Substitutions in a minibinder against thiamine biosynthesis protein ThiS

Target, ThiS: MLTDMTLQINGQTRSFPEPVPSTLDQVLLELGMKADRIAVERNGEIVPRTQWSETAVQSGDRLEVVHFVGGGSSASS

Starting binder: QEELKEFEYSPELQEVVRELKKLMGVLFGEDDEELYELAENLLNAIVNTDSIEMKRLYFRFLRKLFEQILKRKGVKSEELYKLMRKLARIVFRQ

All structures here are predicted, and each binding outcome is computed from them rather than measured.

1. Problem: The starting binder is the first reference. Its Leu38, in helix 3, rests against target Ala39 and Phe68. What does L38I do? Solution: Predicted binding is improved, and this mutant becomes the reference. Ile38 meets target Ile46 instead, suggesting that branching nearer the backbone suits this nonpolar patch.

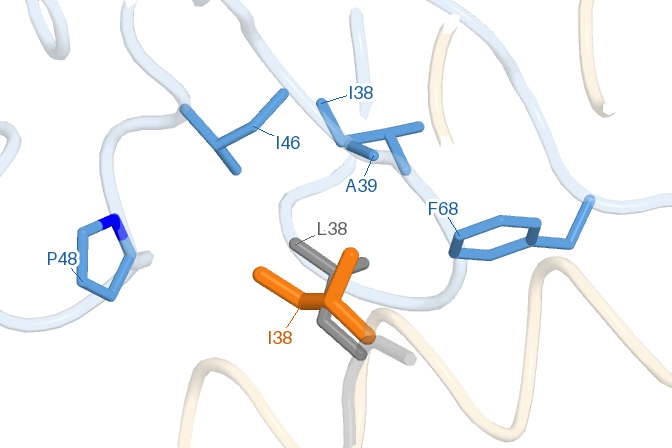
L38I, with the old side chain gray, the new one orange, and target residues including Ala39, Ile46 and Phe68 blue. In every panel, a dashed line is a polar contact in that particular model; only those that persist from model to model count as bonds in the text.

2. Problem: Binder Asn41 (helix 3) touches target Phe68, while Lys64 (helix 4) forms a salt bridge with target Glu41. What follows from N41F with K64E? Solution: Predicted binding is greatly reduced. Phe41 keeps the Phe68 contact, but binder Glu64 puts a negative charge beside target Glu41. Repulsion is a plausible cause, although binder Arg60 now pairs with that glutamate and neither substitution is tested alone.

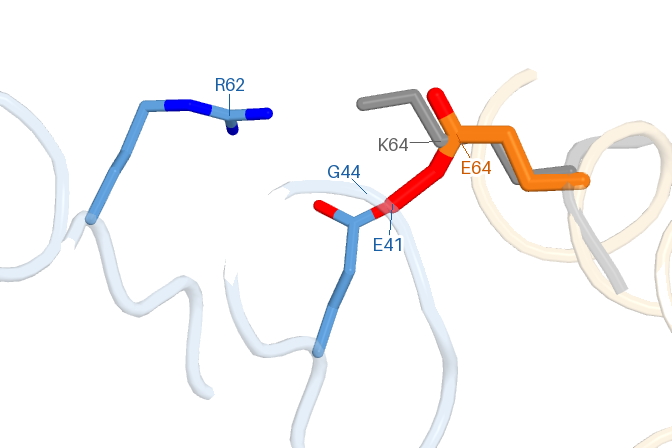
K64E beside target Glu41, Gly44 and Arg62.

3. Problem: Binder Tyr58 (helix 4) touches target Val66 and hydrogen-bonds to the backbone of His67 and Val69. What if Y58K accompanies K64W, which replaces the partner of target Glu41? Solution: The mutant is predicted to bind far more weakly. It cannot be placed reliably on the target, so no new contacts are available to explain the loss.

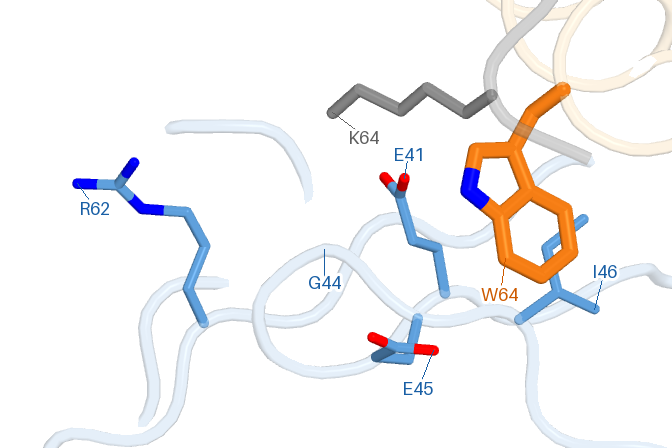
K64W near target Glu41, Gly44 and Ile46.

4. Problem: Binder Glu3 (helix 1) has no lasting target contact, and Lys64 pairs with target Glu41. How does E3Y with K64Y fare? Solution: Predicted binding is reduced. Tyr3 stays unengaged, while Tyr64 lies against target Glu41 and Ile46 without a salt bridge. A bulky ring may fit poorly there.

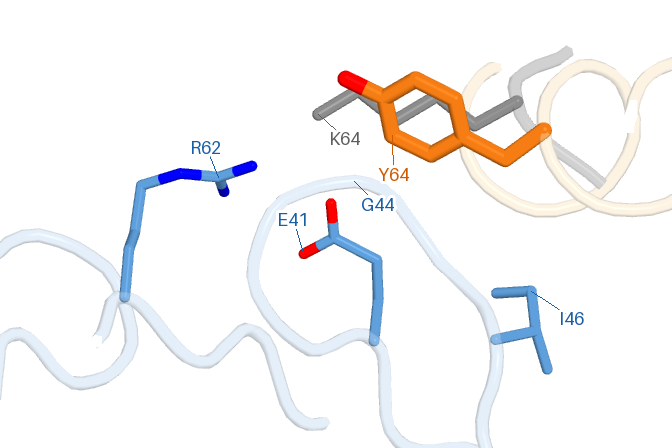
K64Y with target Glu41 and Ile46.

5. Problem: What does K64R alone do, given the salt bridge from binder Lys64 to target Glu41? Solution: Predicted binding is essentially unchanged, and the reference keeps lysine. Arginine preserves the bridge, though near the positive target Arg62, so the two side chains appear interchangeable here.

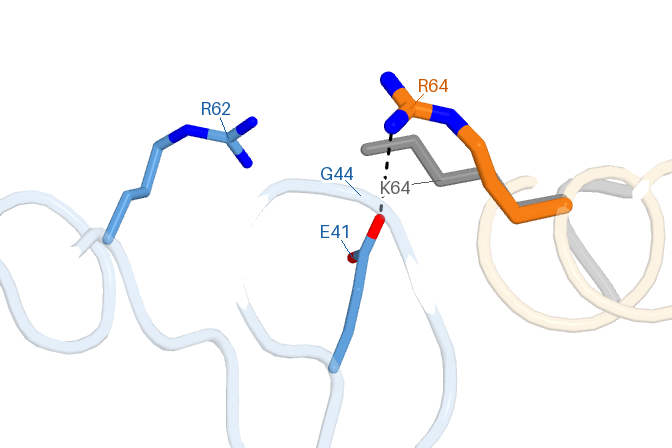
K64R with target Glu41 and Arg62.

6. Problem: Binder Leu42 (helix 3) leans on target Phe68. What is the effect of L42W? Solution: The mutant is predicted to bind more weakly. Trp42 reaches target Ala39, Ile46, Val66 and Phe68, but binder Leu57, Arg60 and Phe61 lose their respective contacts with target Val66, Glu64 and Ala39. The large ring probably displaces helix 4.

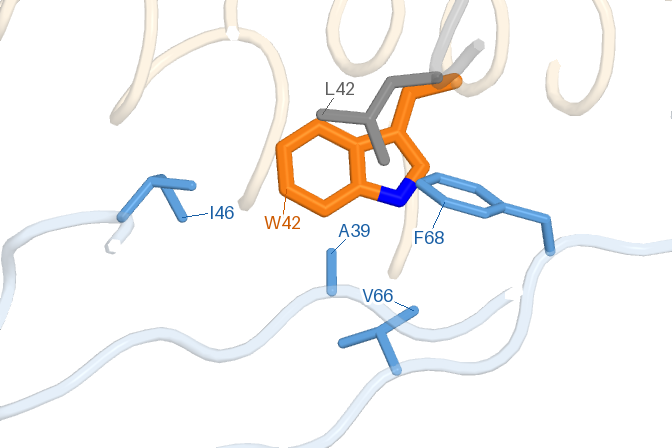
L42W among target Ala39, Ile46, Val66 and Phe68.

7. Problem: Binder Glu2 (helix 1) grazes target Gly71, and Phe61 (helix 4) covers target Ala39, Val40, Glu41, Ile46, Glu64 and Val66. What comes of E2M with F61Y? Solution: Predicted binding falls sharply. Met2 makes no stable contact. Tyr61 hydrogen-bonds to target Glu64 and touches only that residue and Val66, while binder Arg60 loses its salt bridge. The hydroxyl may draw the ring off the nonpolar patch.

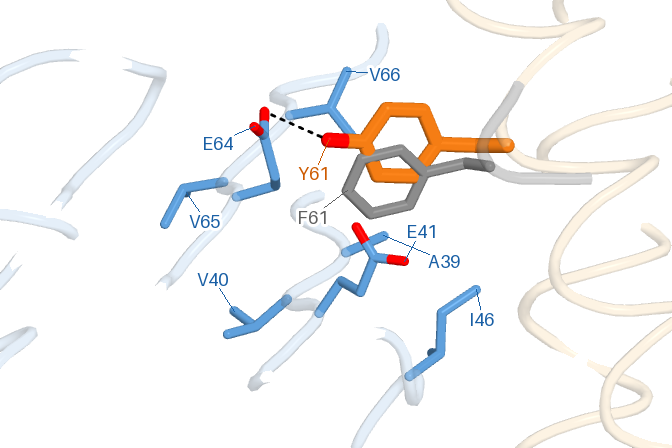
F61Y with target Ala39, Ile46, Glu64 and Val66.

8. Problem: Binder Ala45 (helix 3) just brushes target Phe68, while Phe61 spans the target strands and Ile46. What do A45S and F61M do together? Solution: This mutant is predicted to bind more tightly and becomes the reference. Ser45 hydrogen-bonds to the backbone of target Val69, and Met61 covers target Ala39, Ile46 and Val66. Binder Ile38, Tyr58 and Lys64 gain contacts with target Pro48, Val69 and Gly44, respectively. The new bond, a closer fit around flexible methionine, or both could be responsible.

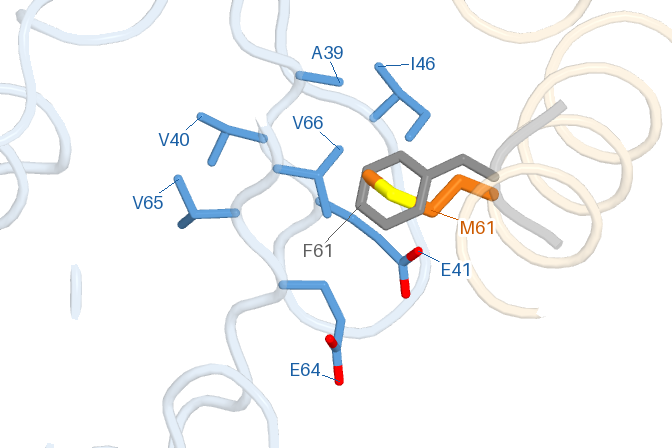
F61M with target Ala39, Ile46 and Val66.

9. Problem: Binder Ile38 now touches target Ile46, Pro48 and Phe68, while Met54 (helix 4) has no consistent partner. How does I38F with M54F compare? Solution: Predicted binding is much reduced. Phe38 trades target Pro48 for Ala39, Phe54 reaches target Val66, and binder Lys64 loses its salt bridge. Despite added contacts from binder Leu57 and Met61, the extra bulk may shift the helices unfavorably.

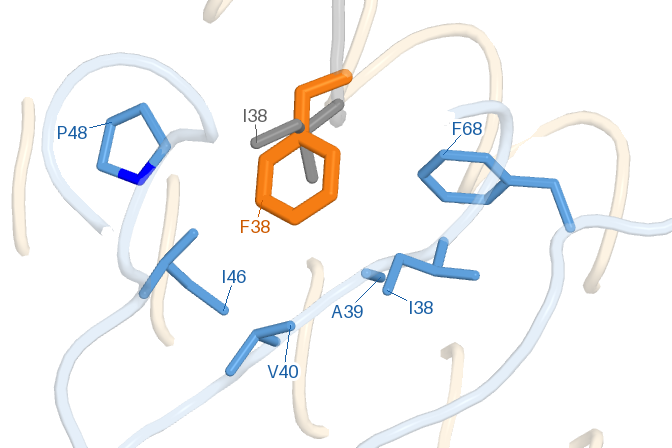
I38F among target Ala39, Ile46, Pro48 and Phe68.

10. Problem: Binder Asn41 hydrogen-bonds to target Arg37 and touches Phe68, while Lys64 pairs with target Glu41 near Arg62. What results from N41R with K64L? Solution: Predicted binding is about the same, and neither substitution is kept. Arg41 retains Phe68 but approaches the like charge of Arg37. Leu64 touches target Glu41 and Gly44. New packing by binder Met54 and Met61 may offset the lost polar interactions.

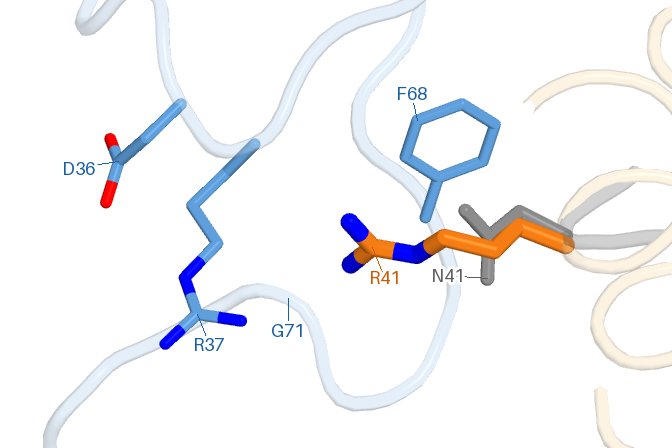
N41R beside target Arg37 and Phe68.

11. Problem: Binder Ile38 sits against target Ile46, Pro48 and Phe68. What does I38M do? Solution: Weaker binding is predicted. Like phenylalanine, Met38 gains target Ala39 and gives up Pro48. Being nonpolar is apparently not enough here, and isoleucine's compact shape seems to matter.

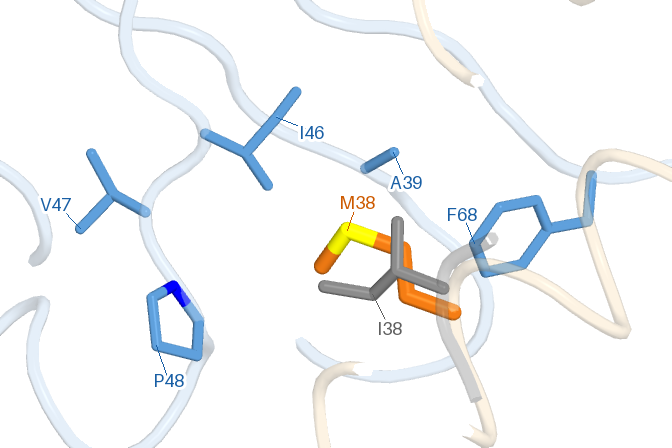
I38M among target Ala39, Ile46, Pro48 and Phe68.

12. Problem: Binder Leu42 touches target Phe68. Binder Gln68 (helix 4) lies along target Glu45 and Ile46, hydrogen-bonding to the latter's backbone. What happens with L42D and Q68M? Solution: Predicted binding drops steeply, and no dependable arrangement of the complex emerges. A charge beside Phe68 and the loss of a backbone hydrogen bond could each be costly, but both explanations are conjecture.

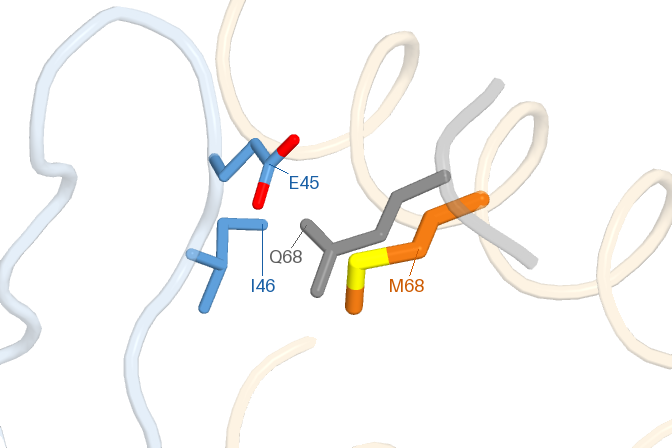
Q68M beside target Glu45 and Ile46.

13. Problem: Binder Glu8 (helix 1) lacks a regular target contact, while Lys64 meets target Glu41 and Gly44. How does E8G with K64R fare? Solution: Predicted binding is essentially unchanged, so the reference stands. Gly8 stays unengaged and Arg64 keeps the salt bridge, consistent with mutant 5.

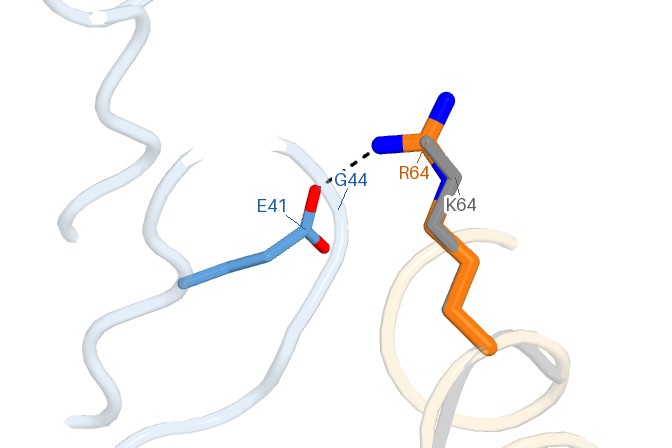
K64R with target Glu41 and Gly44.

14. Problem: Binder Glu34 (helix 3) touches target Pro48 and hydrogen-bonds to Thr50, and Lys64 bridges to target Glu41. What if E34Q and K64Q remove both binder charges? Solution: The mutant is predicted to bind about as well and is not carried forward. Gln34 still touches target Pro48 and Thr50, and Gln64 touches target Gly44. The hydrogen bond and salt bridge disappear, suggesting that neither is essential.

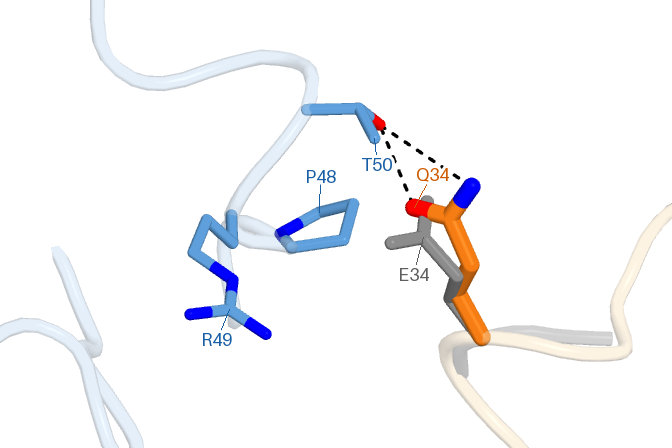
E34Q near target Pro48, Arg49 and Thr50.

15. Problem: Binder Met54 makes no persistent contact with the target. What does M54A do? Solution: Predicted binding is effectively unchanged, and methionine stays. Ala54 has no partner either, so trimming this side chain probably removes little from the interface.

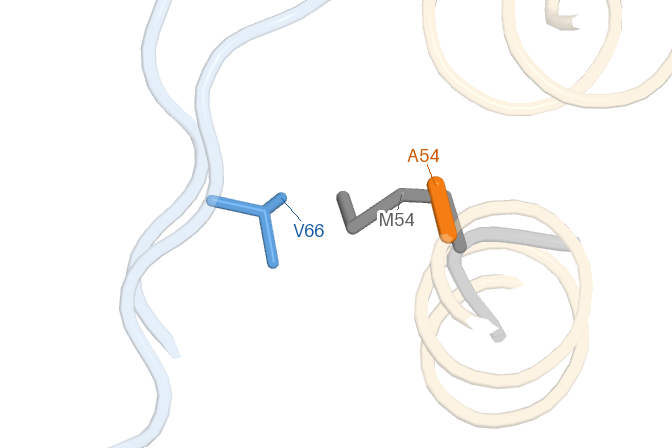
M54A near target Val66.

16. Problem: Binder Leu57 (helix 4) rests on target Val66, and Lys64 pairs with target Glu41. What follows from L57R with K64R? Solution: Predicted binding is improved, and both substitutions enter the reference. Arg57 forms a salt bridge with target Glu64 and hydrogen-bonds to target Asn10 and the Val65 backbone. Arg64 keeps its bridge, and binder Met54 now touches Val66. Since K64R makes little difference in mutants 5 and 13, Arg57's polar network is the likely source of the gain.

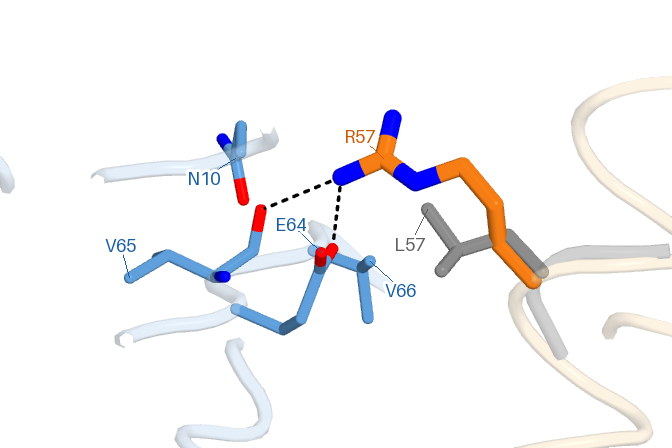
L57R with target Asn10, Glu64, Val65 and Val66.

17. Problem: In helix 4, binder Arg64 pairs with target Glu41, and Leu65 touches target Ile46. What do R64Y and L65F do? Solution: The mutant is predicted to bind more weakly. Tyr64 only skims target Glu41 and Gly44. Phe65 keeps Ile46, but binder Leu35 and Met61 lose it, and Arg57 loses its backbone hydrogen bond. The rings may crowd the interface, outweighing a new bond from binder Glu34 to the backbone of target Arg49.

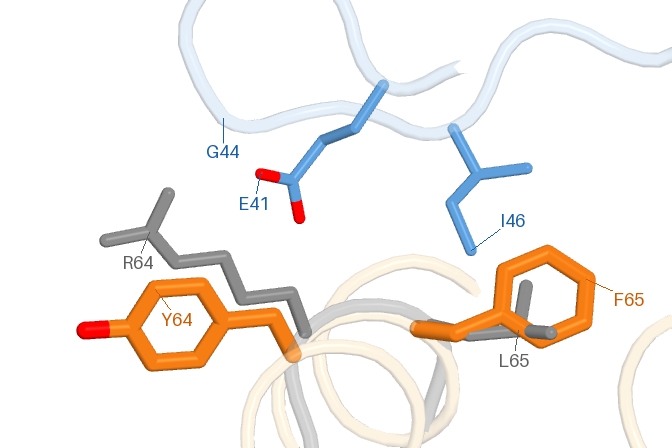
R64Y and L65F near target Glu41, Gly44 and Ile46.

18. Problem: Binder Met61 covers target Ala39, Ile46 and Val66. What is the effect of M61K? Solution: Predicted binding is reduced. Lys61 forms salt bridges with target Glu41 and Glu64 but leaves Ala39 and Ile46. Binder Ser45, Met54 and Arg57 also lose contacts. The charge pairs apparently cannot repay the lost packing.

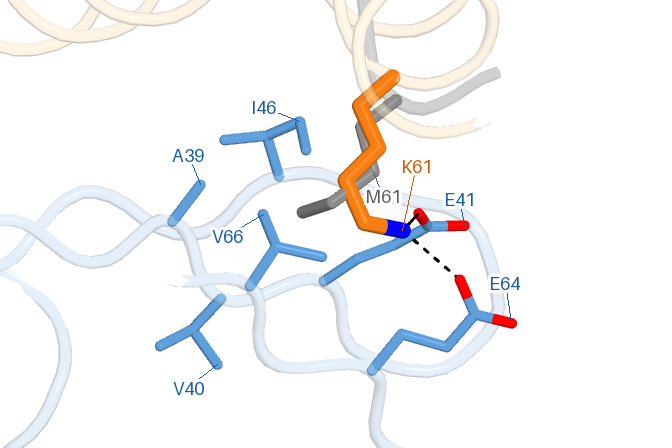
M61K among target Ala39, Glu41, Ile46, Glu64 and Val66.

The best design overall is mutant 16, which carries L38I, A45S, L57R, F61M and K64R. It is predicted to bind far more tightly than the starting binder, with a confidently modelled interface.

Final binder: QEELKEFEYSPELQEVVRELKKLMGVLFGEDDEELYEIAENLLNSIVNTDSIEMKRRYFRMLRRLFEQILKRKGVKSEELYKLMRKLARIVFRQ

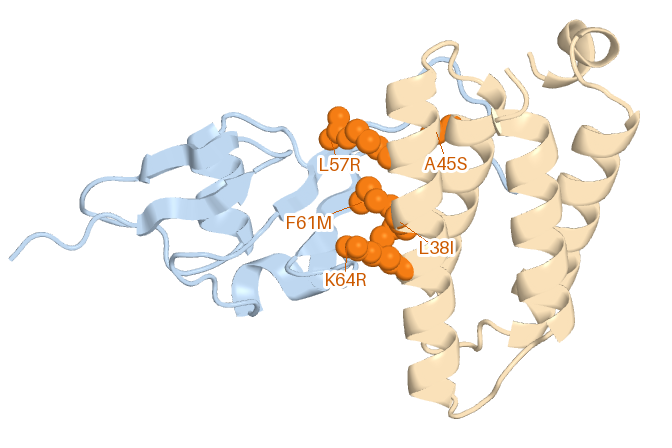
The final complex, with the target pale blue, the binder pale orange, and side chains that differ from the start as orange spheres.

The predictions favor a binder whose helices 3 and 4 cover target Ala39, Ile46, Pro48, Val66 and Phe68 with medium-sized nonpolar side chains. That means isoleucine at binder position 38, methionine at 61 and the original leucines at 35, 42 and 65.

Around this core, they favor polar partners, most clearly binder Arg57 facing target Asn10 and Glu64. Binder Ser45, Tyr58 and Gln68 hydrogen-bond to the target backbone, although no mutant isolates their contributions. Binder position 64 accepts lysine or arginine and, alongside other substitutions, leucine or glutamine.

The predictions argue against tryptophan at binder position 42, methionine at 38 and lysine at 61. Paired substitutions also cast doubt on aromatic rings at 38, 64 and 65, acids at 42 and 64, lysine at 58 and tyrosine at 61. A side chain that adds contacts of its own can still reduce predicted binding if its neighbors lose theirs.